# Side-chain chemistry at an antibody interface with a Neisseria glycosyl transferase

A surface that interleaves acidic, basic and nonpolar side chains poses an awkward problem for a binder. Polar groups that give up water need replacement partners, yet a charge suited to one residue may repel its neighbour. Such a surface, formed of loops and strands, was presented here to an antibody Fv by a Neisseria glycosyl transferase, or possibly one domain of it.

Target: MNRFKYIFSLLLASTIMLLLNGCGRSETYRGTWKAMDTNNVPMEIVFEEKQFTLSDLQKNTKKTYRYSQNTIQYENGKHRYGIQVENGANFSIAFPFQNDEECAMLIAPDNTVVMTLDRTKHLPLKDFWQLNR

Starting Fv: VH: EVQLQESGPSLVKPSQTLSLTCSVTGDSSSSYSWSWIRKFPGNKLEYMGYIRSSGRTYYHPSLKSRISITRDTSKNQYYLQLNSVTTEDTATYYCASANLDVWGAGTTVTVSS VL: DIVLTQSPATLSVTPGDSVSLSCRASQSVGVDLHWYQQKSHESPRLLIKYISMLVSGIPSRFSGSGSGTDFTLSINSVETEDFGMYFCQQDLTLPFTFGGGTKLEIK

Computed backbone of the complex, before any changes:
Amino acid sequence: MNRFKYIFSLLLASTIMLLLNGCGRSETYRGTWKAMDTNNVPMEIVFEEKQFTLSDLQKNTKKTYRYSQNTIQYENGKHRYGIQVENGANFSIAFPFQNDEECAMLIAPDNTVVMTLDRTKHLPLKDFWQLNR
Amino acid sequence: EVQLQESGPSLVKPSQTLSLTCSVTGDSSSSYSWSWIRKFPGNKLEYMGYIRSSGRTYYHPSLKSRISITRDTSKNQYYLQLNSVTTEDTATYYCASANLDVWGAGTTVTVSS
Amino acid sequence: DIVLTQSPATLSVTPGDSVSLSCRASQSVGVDLHWYQQKSHESPRLLIKYISMLVSGIPSRFSGSGSGTDFTLSINSVETEDFGMYFCQQDLTLPFTFGGGTKLEIK
């Protein structure tokens, strides 16, 4: 099982060009997240199978984006999912802590963190790395 | 849609341990951590704590010496233990999703000799 | 701990009346203020999240407003099914806390 997942993860990295439409989907990031951008603006993101809704909680505005998942990486209990926003950029949803699916990061194509995601609290990026204390 | 159901004894004697189970069924993809809340006679609600998918917990400071929240992920069950109970622990106990949008039906526990 | 103070403790009204329920926080809770309804023998039901976001399936006669420390739940034209307890709740700072509740009852 674990050996097979290692091989599958490595093959995904080498077979990115074989993904036709991001036909996979994952339950791990589905649902509601408390989110915070790098300017400490509190947001909510709700991921559904083929769309997500981003809400600015200070302005009380929301926008829905269609997306598809195009990559999956799994290593040592950490997940990273590549997502393609329709008519937009390719982002990553990263779970940087081993065996912890309760906090994540939304990562831009230039590999910068654009939002923290947490199931329980809005977390400024500066506090994100202190979660496992 | 996720459903939550609390179960356990309705009567516990003082100084004993209160043990409750939260059973989670249905589609739980929107929540991966679970909370315990209680409502005292007189309608006062108290947030007791949570358990995350990682197994890490938070406990209300006033309960920290007596409370334990644990899980069995293979059964999709979450457990509350409250040690050394007194009559002041008489309450209706609820489990709820992480964002407190889905609540169980609640179970009323009376602590009485 | 952040204390949430609700007023009035009891509000007696006739169906068709419009009402406002107050919640005051002992310190700012930002946007992390939510409203629940609890009827007799039922579990709490989330009505409004993040001050003013109406939850799917909740009637539009419910609305929320406020900022910082002062928050209001409004019910436009109370219906018979609206009678019960109303709680505000904050989840900015642990421990998360609830207000003492407002009982909405028939006059």

All structures and binding outcomes were computed rather than measured, with each verdict resting on a predicted interface. Numbering is sequential along each chain; H: and L: mark the antibody's heavy and light chains, and unprefixed residues belong to the target. Each mutant was built on and compared with the working design, the best so far, and mutations were retained only where stated.

## 1. L:D32L

L:Asp32, in CDR-L1, formed a salt bridge with Lys34 and a hydrogen bond to His122. Replacing it with leucine resulted in a large predicted loss of binding. The leucine lay against Pro42 and His122 in a shifted pose, where nonpolar contact apparently did not compensate for the lost polar bonds.

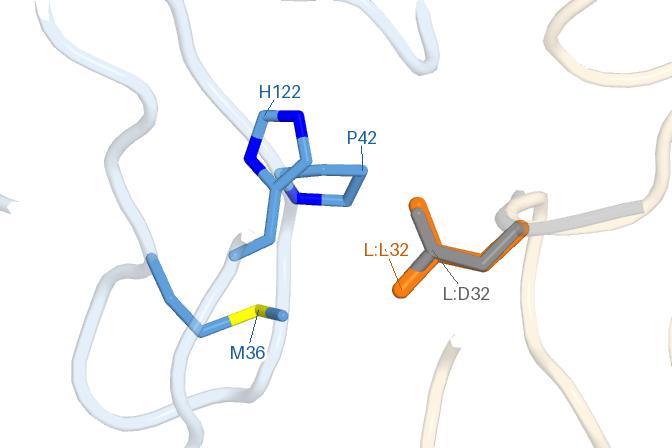
L:D32L near Met36, Pro42 and His122, with the old side chain gray, the new one orange and target residues blue. Dashes in these pictures mark polar contacts in a single prediction; the description keeps to bonds found in a majority of the models.

## 2. L:D32S, L:Y50I and L:S52N

L:Asp32 was changed along with two CDR-L2 residues: L:Tyr50, which rested against Leu57 and His122, and L:Ser52, which hydrogen-bonded to Asn60. Together, the mutations probably left the Fv binding far less tightly in the model. No reliable pose emerged, so neither new contacts nor individual responsibility could be assigned.

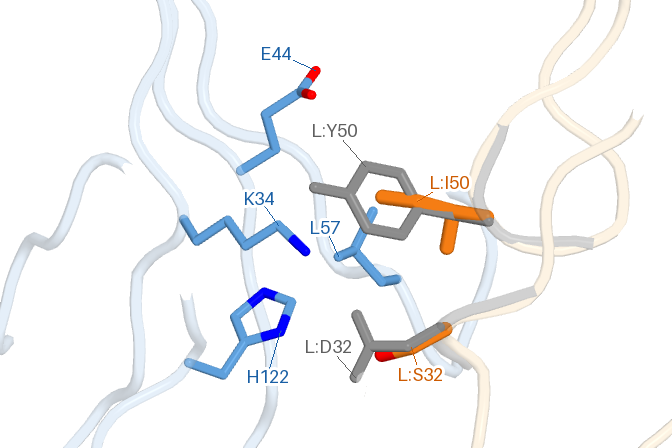
L:Y50I and L:D32S, laid onto the earlier pose, near Lys34, Glu44, Leu57 and His122.

## 3. H:Y32D

In CDR-H1, aspartate replaced H:Tyr32, which had contacted Arg119 and hydrogen-bonded to the Glu27 backbone. The predicted outcome was essentially no change in binding. The aspartate approached the like charge of Glu101, but its backbone bonded to Glu102 and L:Tyr50 gained a bond to Lys34, perhaps balancing the losses.

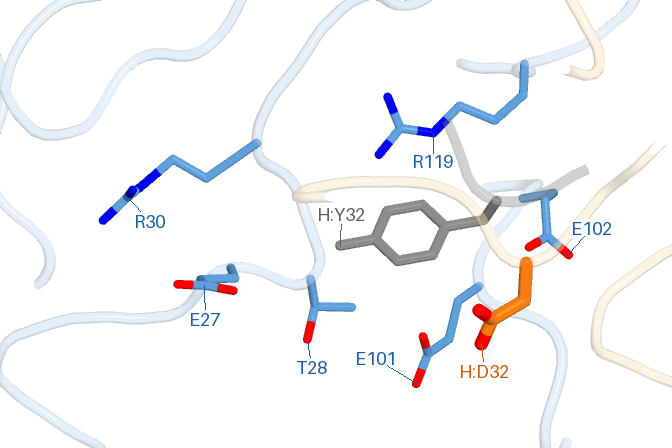
H:Y32D near Glu27, Glu101, Glu102 and Arg119.

## 4. H:R56N

H:Arg56, in CDR-H2, hydrogen-bonded to the backbone of Arg133. Next to the working design, the asparagine mutant was predicted to bind about equally well. It only grazed Asn132 and Arg133, suggesting that the bond to the target's terminus had contributed little.

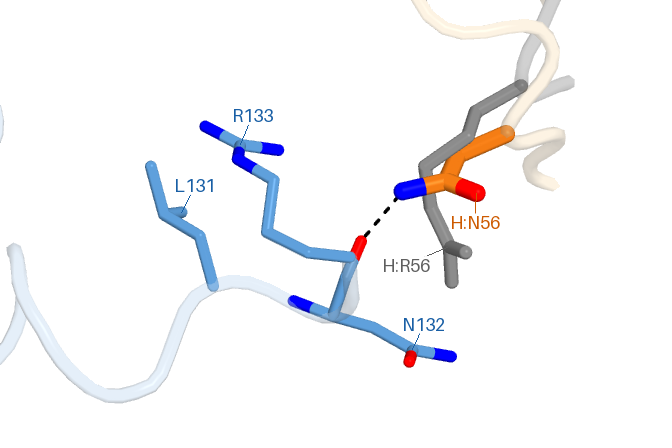
H:R56N near Leu131, Asn132 and Arg133.

## 5. H:S53R

H:Ser53, also in CDR-H2, hydrogen-bonded to Glu102 and the Glu101 backbone. Arginine here was predicted to be beneficial for binding, and this mutant became the working design. In a shifted pose, the arginine lay along Glu27 and bonded to its backbone, while H:Arg52 gained a salt bridge with Glu102 and a hydrogen bond to Thr120. Added positive charge plausibly suited this acidic region, although the rearrangement may have mattered as much.

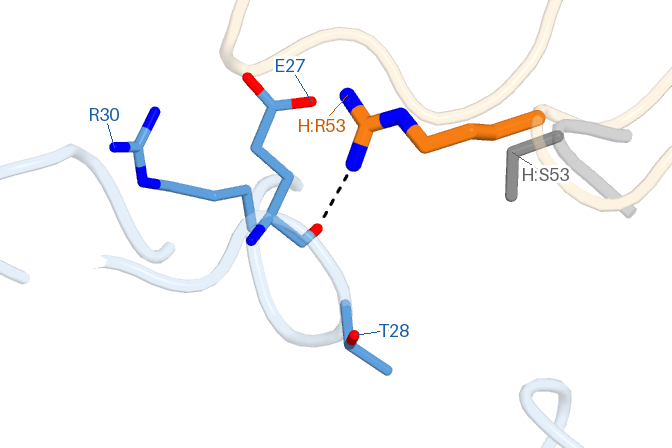
H:S53R near Glu27, Thr28 and Arg30.

## 6. H:S30T, L:G30N and L:D32L

H:Ser30 only brushed the target around Gly31, L:Gly30 had no persistent contact, and L:Asp32 still engaged Lys34 and His122. The triple mutant was expected to bind more strongly than the working design, which it replaced.

L:Asn30 bonded to the Asn40 backbone and joined L:Leu32 against Pro42, while H:Thr30 made no lasting contact. As the pose moved, H:Tyr32 gained a hydrogen bond to Arg119, and H:Ser33 one to Thr120. No single mutation could be credited, but the contrast with the first mutant suggested that the effect of L:D32L depended on its surroundings.

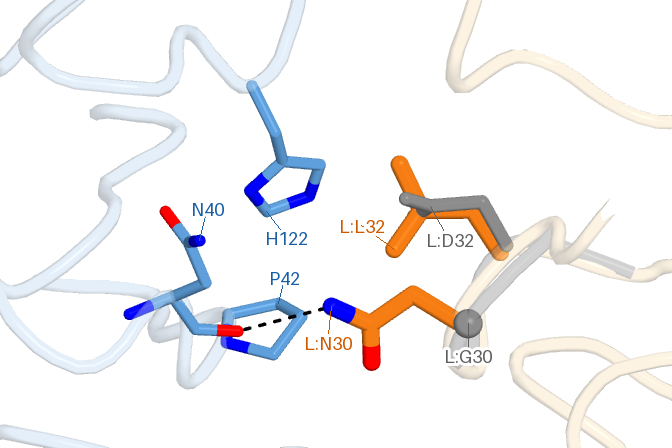
L:D32L and L:G30N near Asn40, Pro42 and His122.

## 7. H:S33M

H:Ser33, in CDR-H1, sat against Thr120 and hydrogen-bonded to it. Substituting methionine produced a large loss of computed binding. The longer side chain touched Thr120 and Lys121 but lost the bond, and the displaced pose also lacked the H:Tyr32 bond to Arg119. The position seemed to suit a small polar residue.

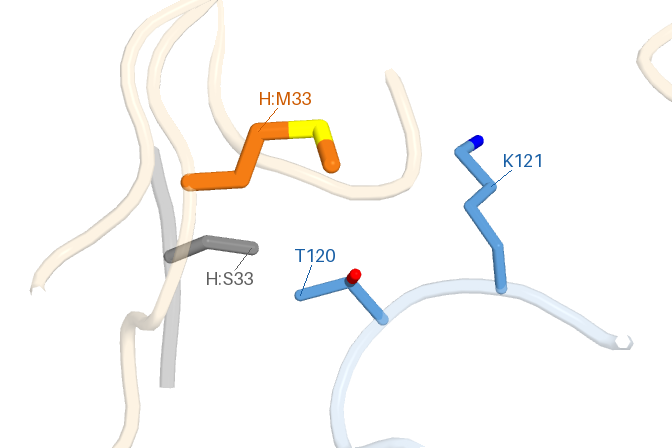
H:S33M near Thr120 and Lys121.

## 8. H:N99D

H:Asn99, in CDR-H3, hydrogen-bonded to Lys34. Aspartate probably left the modelled Fv binding about as tightly as before. It scarcely reached Lys34 and formed no salt bridge despite its complementary charge, suggesting that little depended on this contact.

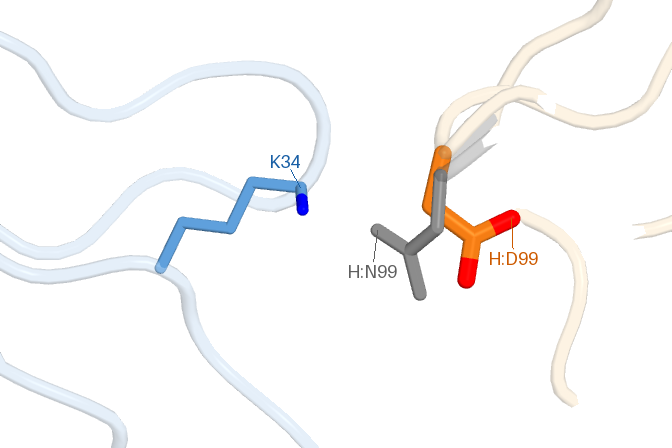
H:N99D near Lys34.

## 9. H:R52V, L:Y50H and L:L94I

Three contacting residues were changed. H:Arg52 touched Glu102, paired with Asp118 and bonded to Thr120; L:Tyr50 met Leu57 and bonded to His122; and L:Leu94 lay against Lys121. The predicted outcome was a decline in binding. In an altered pose, valine retained only Glu102, histidine hardly reached Leu57, and isoleucine disengaged. Any of these losses could have contributed.

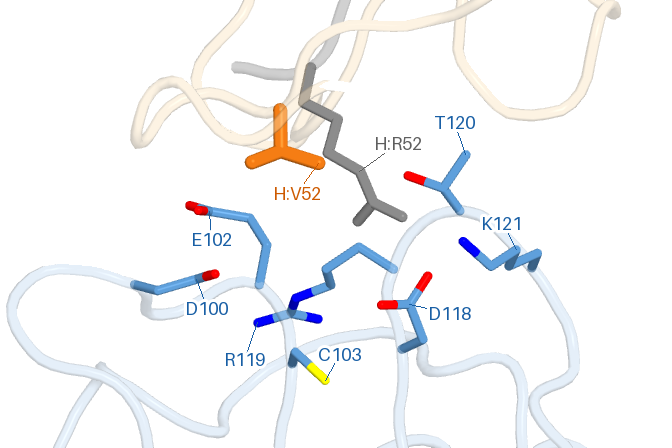
H:R52V near Glu102, Asp118, Thr120 and Lys121.

## 10. L:Y50I

L:Tyr50, with its contacts to Leu57 and His122, was next mutated alone. Compared with the working design, the isoleucine mutant was predicted to bind far worse. It kept Leu57 but lost His122, and the pose slipped, breaking heavy-chain bonds to Arg119 and Thr120. Tyrosine's reach and hydrogen bonding may therefore have helped position both chains.

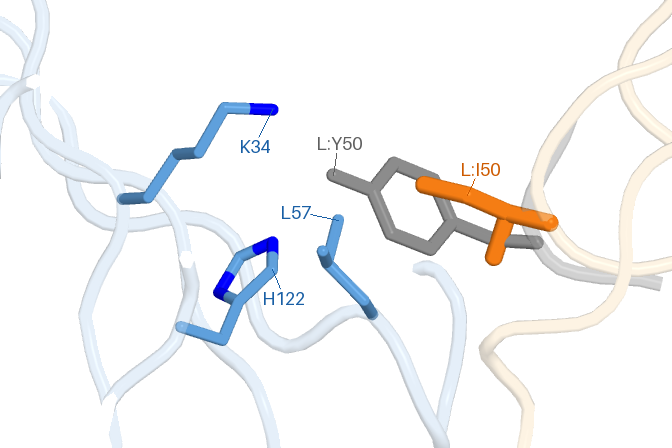
L:Y50I near Lys34, Leu57 and His122.

## 11. H:Y32R, H:Y50I and L:Y50F

Three tyrosines were replaced: H:Tyr32 against Arg119, H:Tyr50 against Thr120, and L:Tyr50 against Leu57 and His122. The combination was predicted to be strongly detrimental to binding. Phenylalanine kept both neighbours without the hydrogen bond, arginine made no stable contact, and isoleucine merely skimmed Leu131. CDR-H2 moved toward the target's C-terminal residues, and the separate effects could not be resolved.

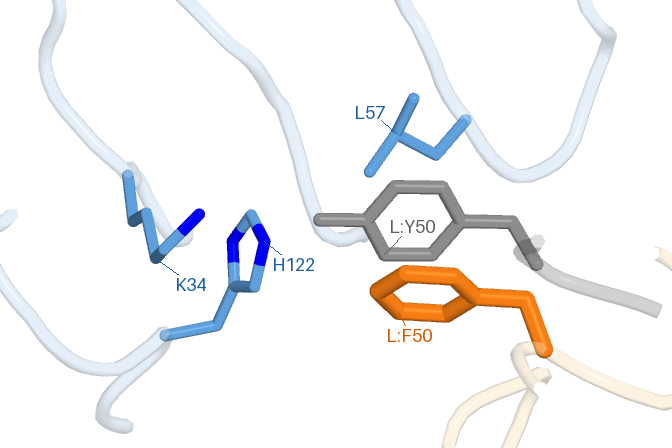
L:Y50F near Lys34, Leu57 and His122.

## 12. H:Y32I

H:Tyr32 both rested on Arg119 and hydrogen-bonded to it. The isoleucine mutant was expected to show much weaker binding than the working design. Isoleucine found no lasting partner and the pose changed, implying that hydrophobicity could not replace the ring and hydroxyl. Aspartate had been tolerated earlier, but before the bond to Arg119 had formed.

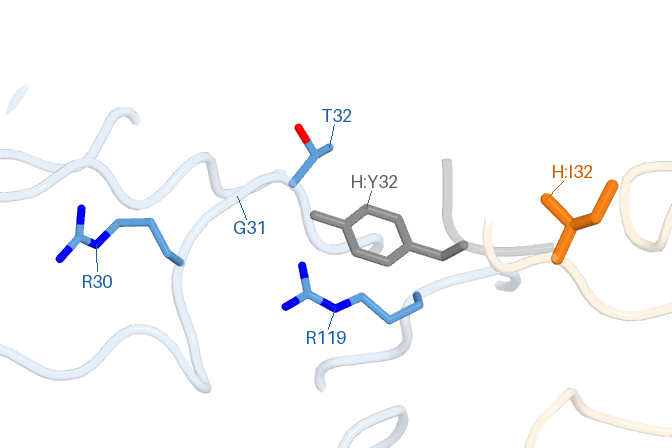
H:Y32I near Gly31, Thr32 and Arg119.

## 13. H:R52K

H:Arg52 linked Glu102, Asp118 and Thr120. Exchanging it for lysine brought a large predicted loss of binding. Lysine preserved the Asp118 salt bridge and the Glu102 contact but lost Thr120, and H:Ser54 lost a bond to Glu102. Charge alone thus appeared insufficient, probably because arginine's broad guanidinium group can serve several partners at once.

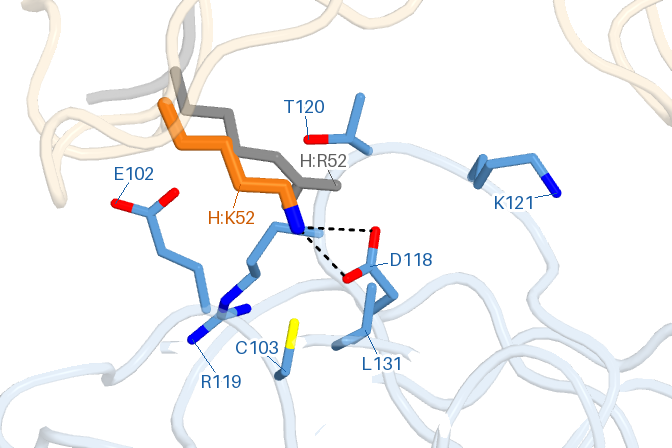
H:R52K near Glu102, Asp118 and Thr120.

## 14. H:T30S, H:Y32R and L:N30G

Arginine replaced H:Tyr32, the partner of Arg119, while two residues reverted: H:Thr30, which had no regular contact, and L:Asn30, which engaged Asn40 and Pro42. These mutations probably left the modelled Fv binding far less tightly. None of the new residues held a contact in the resulting pose. Repulsion between H:Arg32 and Arg119 was plausible, but could not be separated from the reversions.

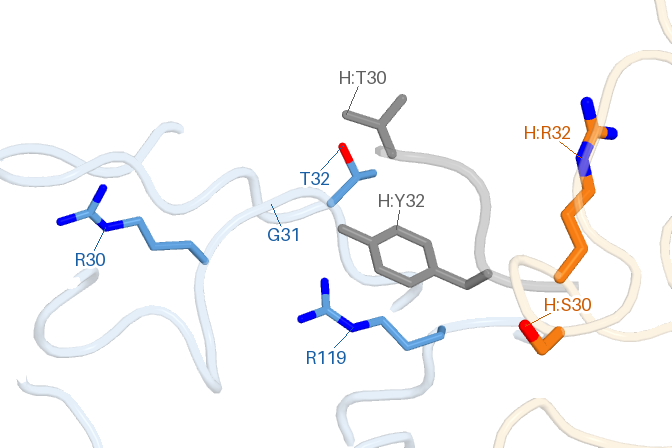
H:Y32R and H:T30S near Arg30, Gly31, Thr32 and Arg119.

## 15. L:Y50V

Valine was introduced at L:Tyr50, the residue spanning Leu57 and His122. The computed outcome was a decline in binding. Valine lost His122 and only brushed Leu57, and light-chain contacts with Asn40, Pro42 and Asn60 lapsed. Like isoleucine, it seemed too short to span the site; the contacts did not explain its milder penalty.

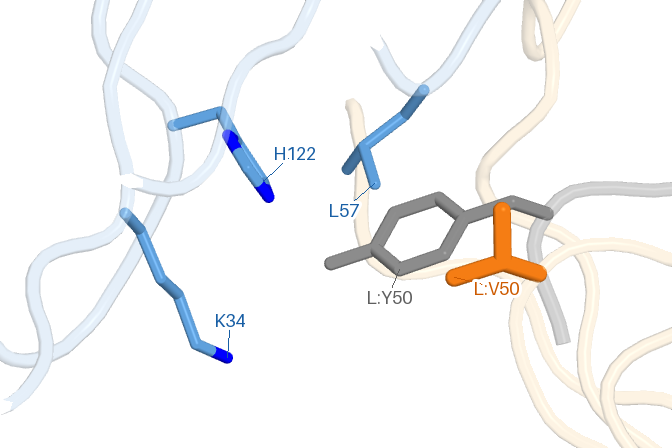
L:Y50V near Lys34, Leu57 and His122.

## 16. L:F96W

L:Phe96, in CDR-L3, by now lay against Lys121. Next to the working design, the tryptophan mutant was predicted to bind better, and it was carried forward. Tryptophan kept that contact, and H:Tyr32 gained a bond to the Thr32 backbone. The larger, electron-rich ring may have accommodated the lysine better, even though H:Arg52 now approached that like charge.

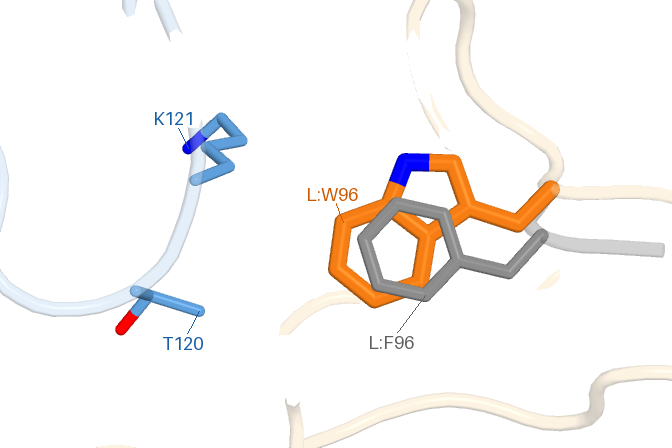
L:F96W near Thr120 and Lys121.

## 17. H:R53A

At this stage H:Arg53 bonded to Glu102 only through its own backbone. Truncation to alanine was predicted to be detrimental to binding. The backbone bond survived, but the pose shifted and H:Ser33 left Thr120. Direct side-chain contacts did not explain the result; arginine may have acted through longer-range attraction to the acidic loop.

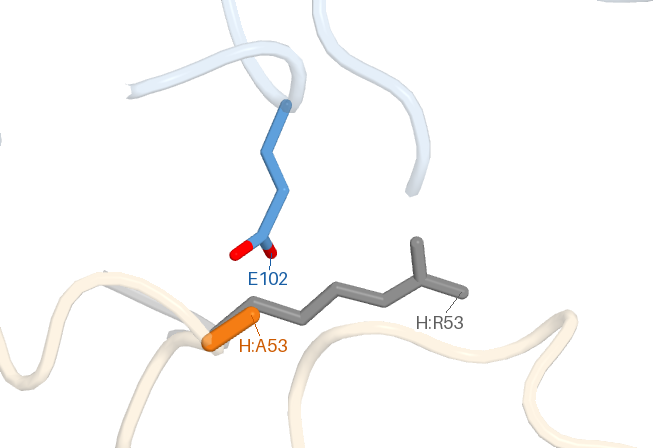
H:R53A near Glu102.

## The resulting design

The best design was that of trial 16, carrying H:S30T, H:S53R, L:G30N, L:D32L and L:F96W. Its interface was confidently modelled, and its predicted binding far exceeded that of the starting Fv.

Final Fv: VH: EVQLQESGPSLVKPSQTLSLTCSVTGDSSTSYSWSWIRKFPGNKLEYMGYIRRSGRTYYHPSLKSRISITRDTSKNQYYLQLNSVTTEDTATYYCASANLDVWGAGTTVTVSS VL: DIVLTQSPATLSVTPGDSVSLSCRASQSVNVLLHWYQQKSHESPRLLIKYISMLVSGIPSRFSGSGSGTDFTLSINSVETEDFGMYFCQQDLTLPWTFGGGTKLEIK

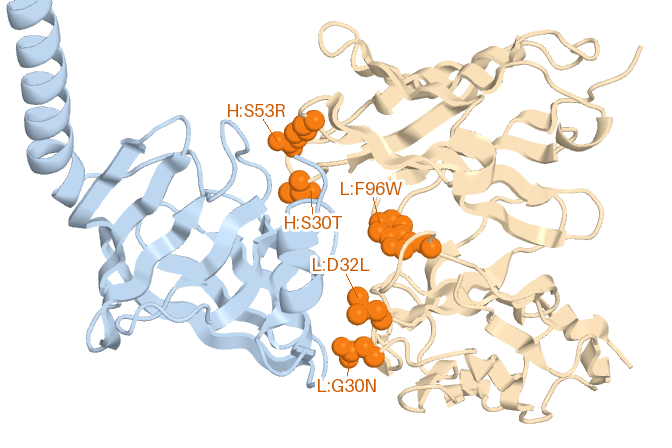
The final complex, with the target pale blue, the binder pale orange and side chains differing from the start as orange spheres.

## What the predictions favored

The predictions favored a heavy chain gripping Asp118, Arg119 and Thr120 through arginine at H:52, tyrosine at H:32 and a small hydrogen-bonding residue at H:33. Arginine was also preferred at H:53, beside the acidic loop where H:Ser54 bonded to Glu102. On the light chain, they favored tyrosine at L:50 across Leu57 and His122, and tryptophan at L:96 against Lys121. L:Asn30 and L:Leu32 were supported only within a combined change.

The substitutions to avoid in this pose were branched aliphatic residues in place of H:Tyr32 or L:Tyr50, methionine at H:33, lysine at H:52 and alanine at H:53. Changing charge at H:56 or H:99 brought no predicted benefit when tried. Overall, the models favored side chains that combined close packing with a well-placed hydrogen bond over those offering charge or hydrophobicity alone.